Target: Homeobox domain-containing protein 10, from Vairimorpha necatrix.

Target sequence: MGMKYSKNEDEKYVEALFGLLRMRRDKKVYPKKLYFTRMQLFVLKKIFRLSVYPSKDLKNDIASILNLSTCSIDDWFVNERKLSLRPSTTNKLYAVVTPRKLLQIYNDALYIYLQ

Starting minibinder sequence: MSLLEFAENVLEEALEMVDDGIYELINSPDPEESEEIIEEIEEDLKIIYENARELIKFEEKEKQ

All structures and binding effects described here were predicted by computation, and none was measured.

## Round 1: S2F/L3S/M17W

In the starting design, the first reference, binder S2 grazed target L110, L3 touched target L103, and M17 lay against target M23, R24 and K27. With S2F/L3S/M17W in place, predicted binding was far weaker than for the reference. No reliable complex emerged, and the loss could not be assigned to any one replacement.

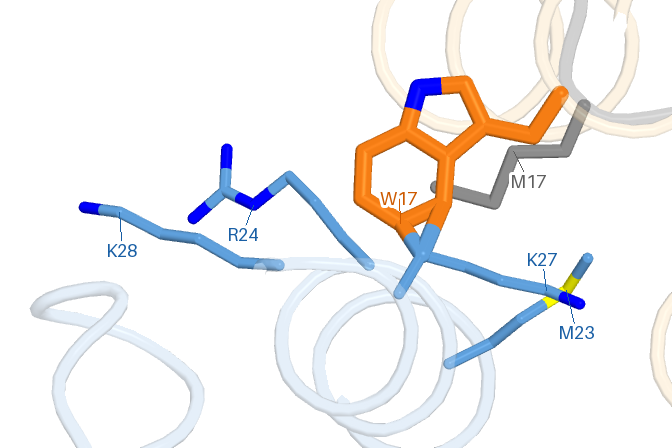
M17W near target M23, R24 and K27, with the old side chain gray, the new one orange and target residues blue. In every panel, a dashed line is a polar contact in that particular model; the discussion ignores those that don't recur across predictions.

## Round 2: E54A

Binder E54, in helix 2, rested against target K12 and A16. The affinity prediction for E54A was a decline from the reference. The variant's placement was uncertain, but alanine may have lacked the reach and negative charge that suited the neighbouring target lysine.

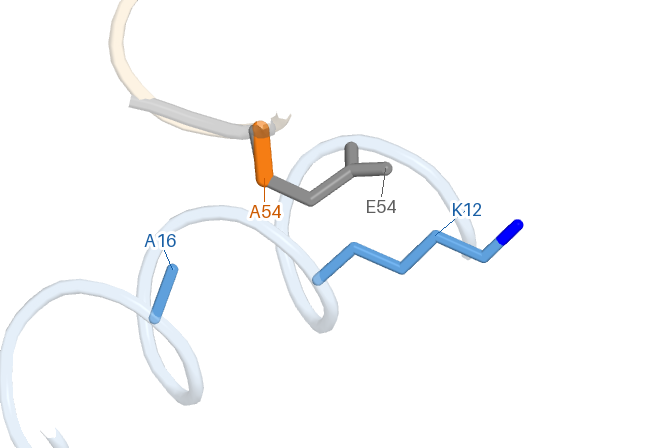
E54A beside target K12 and A16.

## Round 3: F58L

Binder F58, late in helix 2, contacted target Y5 and Y13 and made a backbone hydrogen bond to Y5. The modelled effect of F58L on affinity was detrimental. Leucine touched both tyrosines and target E9, but the hydrogen bond disappeared. An aromatic ring probably fitted these tyrosines better.

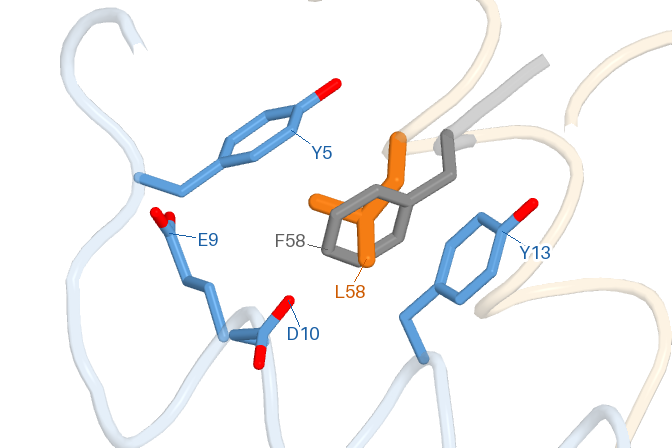
F58L with target Y5, E9 and Y13.

## Round 4: L3V/N51E/F58L

Binder N51, in helix 2, sat against target A16, G19 and L20, while L3 met target L103 and F58 met target Y5 and Y13. Computed affinity after L3V/N51E/F58L stood far below that of the reference. No dependable arrangement was found. F58L had already hurt alone, and a charge at position 51, facing a nonpolar patch, may have added to the cost.

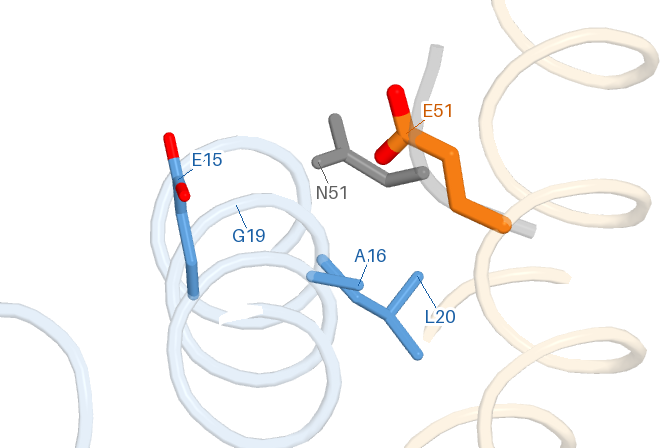
N51E facing target E15, A16, G19 and L20.

## Round 5: L3E

L3E put an acid early in binder helix 1, where leucine had touched target L103. Set against the reference, the variant was predicted to bind far more weakly. Its position on the target was unresolved. In this background, glutamate probably gave up a hydrophobic contact without adequate compensation.

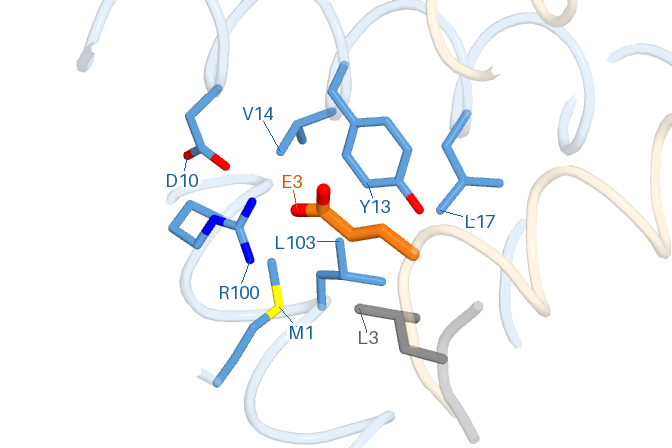
L3E laid onto the reference pose, near target Y13, R100 and L103.

## Round 6: F58N/E62D

Binder F58 and E62 both made backbone hydrogen bonds to target Y5, and the F58 side chain lay by target Y5 and Y13. With F58N/E62D in place, expected binding was far weaker than for the reference. The complex could not be modelled with confidence. Losing the ring plausibly contributed, although E62D was not tested separately.

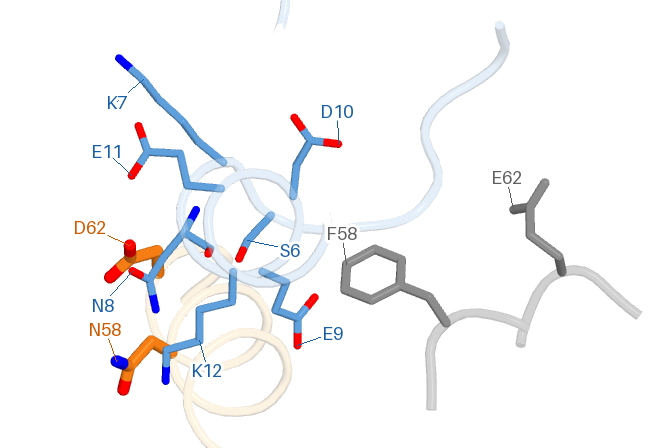
F58N/E62D laid onto the reference pose, beside target S6 through K12.

## Round 7: L3W/I48Y

Large aromatics replaced binder L3, which touched target L103, and I48, which met target M23 from helix 2. The prediction for L3W/I48Y was a decline in affinity from the reference. Crowding at either site was possible, but there was no trustworthy structure to confirm it.

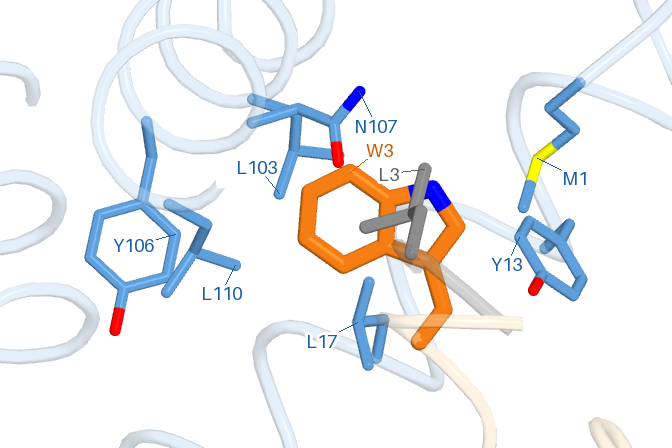
L3W among target Y13, L17, L103 and Y106.

## Round 8: A14M/F58I

Binder A14, in helix 1, touched target M23, and F58 engaged target Y5 and Y13. The computed effect of A14M/F58I on affinity was unfavorable. The methionine reached target M23 and R24, while binder M17 lost both, suggesting competition for space. The isoleucine touched target Y5, E9 and Y13 without the backbone hydrogen bond, and binder M1 lost its bond to target L114.

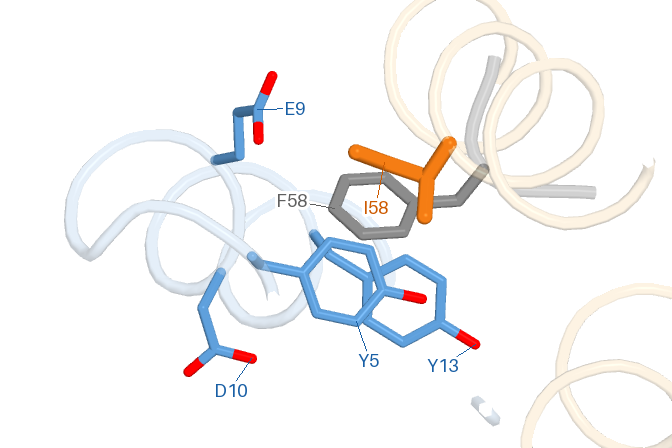
F58I with target Y5, E9 and Y13.

## Round 9: E54H/E62D

Binder E54 contacted target K12 and A16, and E62 made a backbone hydrogen bond to target Y5. Predicted affinity after E54H/E62D stood below that of the reference. Histidine retained only target K12, and aspartate had no lasting partner. The salt bridge from binder K61 to target E9 also went, as did the links from binder M1 to target L114 and binder L55 to target L20, suggesting a general loosening.

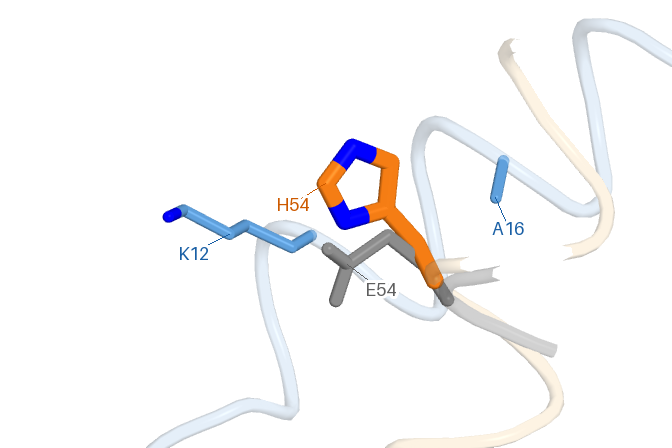
E54H beside target K12 and A16.

## Round 10: N9Y/V10I

In helix 1, binder N9 had no stable target contact, while V10 nestled against target L17, L20 and L21. Compared with the reference, still the starting design, N9Y/V10I showed superior predicted binding, and both replacements were carried forward.

The tyrosine reached target L110 and L114, and isoleucine kept valine's partners, so both probably buried more hydrophobic surface. The binder's N-terminus also rearranged. Its M1 backbone hydrogen bond moved from target L114 to N107, its L3 left target L103 and made a backbone hydrogen bond to target Y13, and its F6 exchanged target L21 for L103.

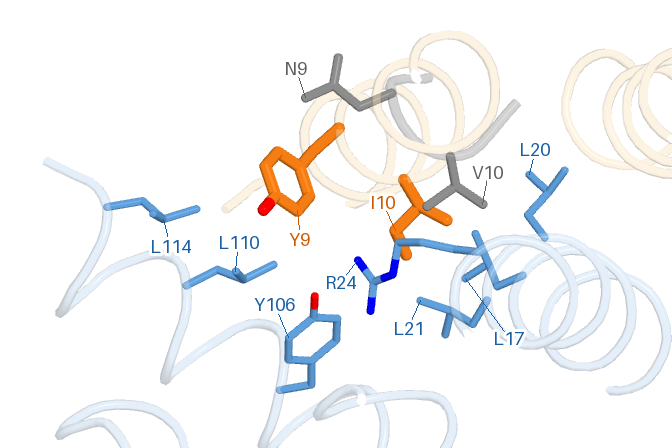
N9Y/V10I with target L17, L20, L21, L110 and L114.

## Round 11: E59F

Binder E59, late in helix 2, had no persistent partner on the target. With E59F in place, modelled binding was stronger, and this variant became the reference. The new ring met target Y13, probably adding useful aromatic packing. Binder K61 shifted its packing from target Y5 to E9.

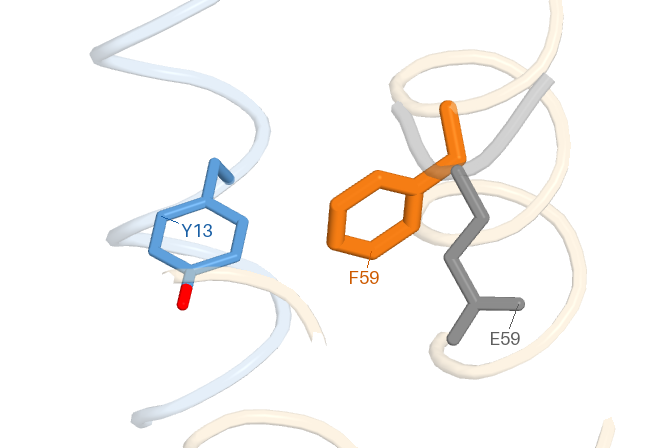
E59F beside target Y13.

## Round 12: L3E/M17I/L55I

Binder L3 now touched target Y13 and made a backbone hydrogen bond to it. Binder M17 met target M23 and R24, and L55 met target Y13, A16 and L17. The affinity prediction for L3E/M17I/L55I was an improvement over the reference, and all three replacements were kept.

The glutamate packed against and hydrogen-bonded to target Y13, and formed a salt bridge with target R100. Binder I17 added target K27, while I55 lost target A16 and F58 lost a contact with target E9. L3E alone had been very damaging in round 5, so the rearranged N-terminus may have let its charge find a partner. Alternatively, the isoleucines may have supplied the gain.

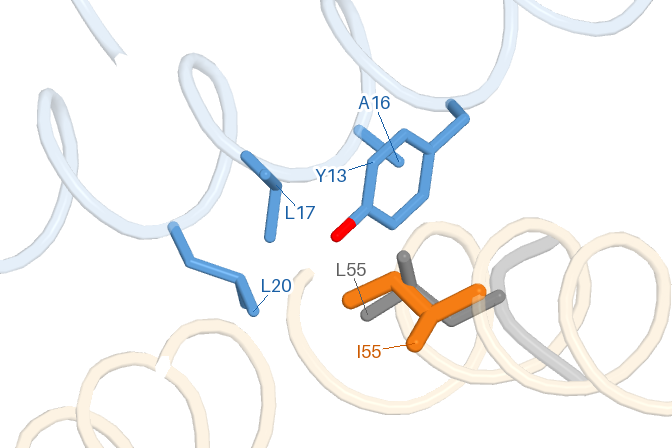
L55I with target Y13, A16, L17 and L20.

## Round 13: F58Y

F58Y added a hydroxyl to a binder ring that by now touched only target Y13. Essentially no effect on affinity was predicted, and the reference was retained. Tyrosine kept that contact and hydrogen-bonded to target R100, but binder E3 lost its hydrogen bond to target Y13. The gain and loss may have cancelled.

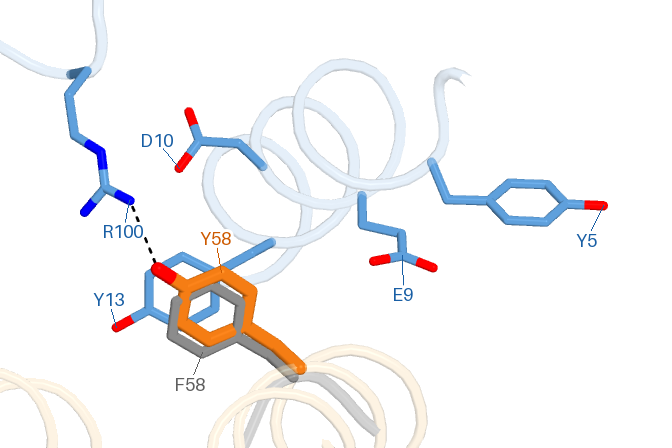
F58Y near target Y13 and R100.

## Round 14: I10V

Binder I10, against target L17, L20 and L21, was returned to valine. Computed affinity after I10V stood below that of the reference. Valine touched the same leucines, while binder E13 lost packing with target R24 and I55 regained target A16. This reversal isolated a benefit of isoleucine, whose extra carbon probably filled the patch better.

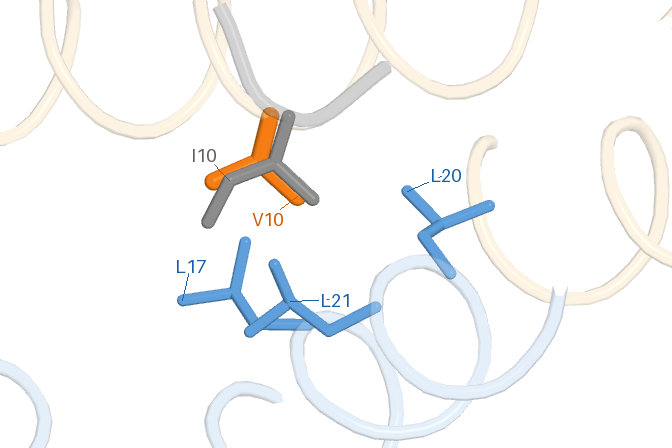
I10V against target L17, L20 and L21.

## Round 15: F6R/I47L

Binder F6, in helix 1, sat among target L17, L103, Y106, N107 and L110, and I47, in helix 2, touched target M23. Set against the reference, F6R/I47L had far inferior predicted binding. No convincing binding mode remained. A charge in that largely hydrophobic pocket seemed the likelier cause, though neither replacement was isolated.

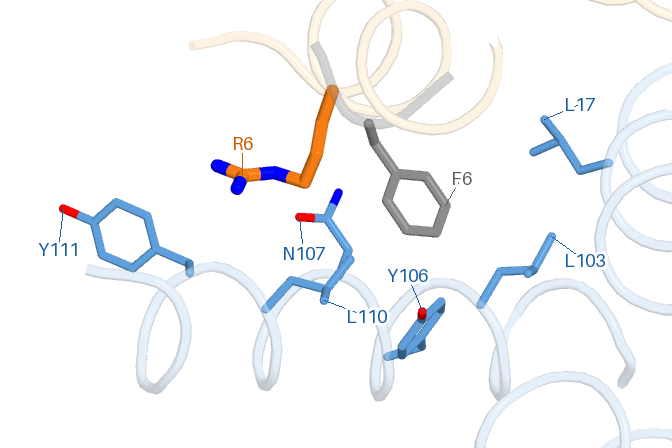
F6R laid onto the reference pose, among target L17, L103, Y106 and L110.

## Round 16: A7S/Y9N/E62Q

Binder A7, in helix 1, touched target Y13, Y9 covered target L110 and L114, and E62 no longer held a stable contact. With A7S/Y9N/E62Q in place, expected binding was far weaker than for the reference. The variant could not be placed reliably. Small polar side chains at positions 7 and 9 may have undermined nonpolar packing.

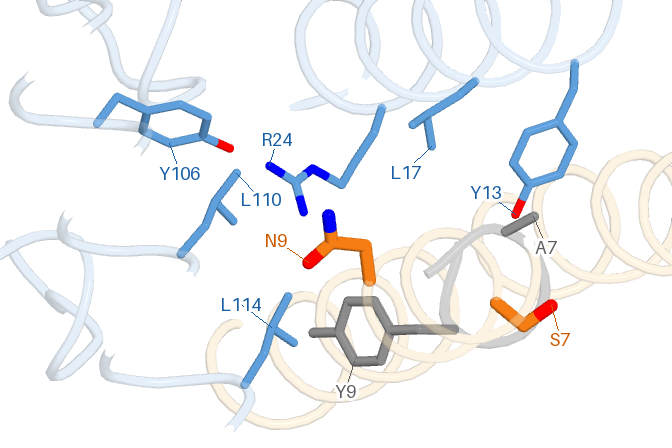
A7S/Y9N with target Y13, L110 and L114.

## Round 17: I10Q/I17T/I47Y

Binder I10 contacted target L17, L20 and L21, I17 contacted target M23, R24 and K27, and I47 also met target M23. Predicted affinity after I10Q/I17T/I47Y stood far below that of the reference. The bound geometry was unresolved. Polarity at positions 10 and 17 or bulk at 47 could each have disrupted the hydrophobic face.

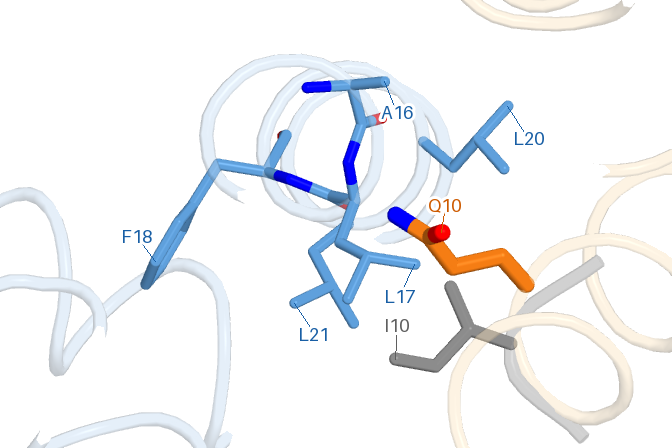
I10Q laid onto the reference pose, near target L17, L20 and L21.

## What the predictions favored

The best design came from round 12. It carried L3E/N9Y/V10I/M17I/L55I/E59F and was predicted to bind far better than the start, through a confidently modelled interface.

Final sequence: MSELEFAEYILEEALEIVDDGIYELINSPDPEESEEIIEEIEEDLKIIYENAREIIKFFEKEKQ

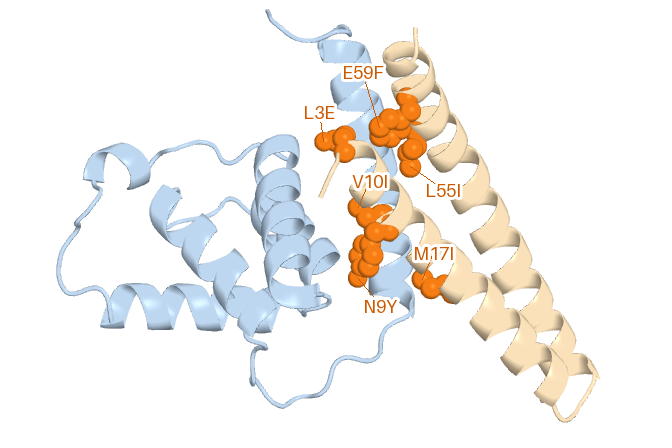
The final complex, with the target pale blue, the binder pale orange and side chains that differ from the start as orange spheres.

The predictions favored a hydrophobic face on binder helix 1, with phenylalanine at 6 by target L103 and Y106, tyrosine at 9 over target L110 and L114, and isoleucine rather than valine at 10. On helix 2, they favored aromatics at 58 and 59 against target Y13. Binder I17, I47 and I48 surrounded target M23, while small A7 and A14, neutral N51 and aliphatic L11 and I55 completed the binder's face.

Salt bridges joined binder E3, E13, D44 and K61 to target R100, R24, K27 and E9, respectively, although glutamate at 3 was tolerated only alongside other replacements. Keeping binder E54 was favored in the starting background, even though it made no contact in the final model.

The predictions disfavored losing the ring at binder position 58. On the less direct evidence of combined replacements, they also argued against bulkier side chains at 14, 47 and 48, an acid at 51, and charged or strongly polar residues at 6, 9 and 10.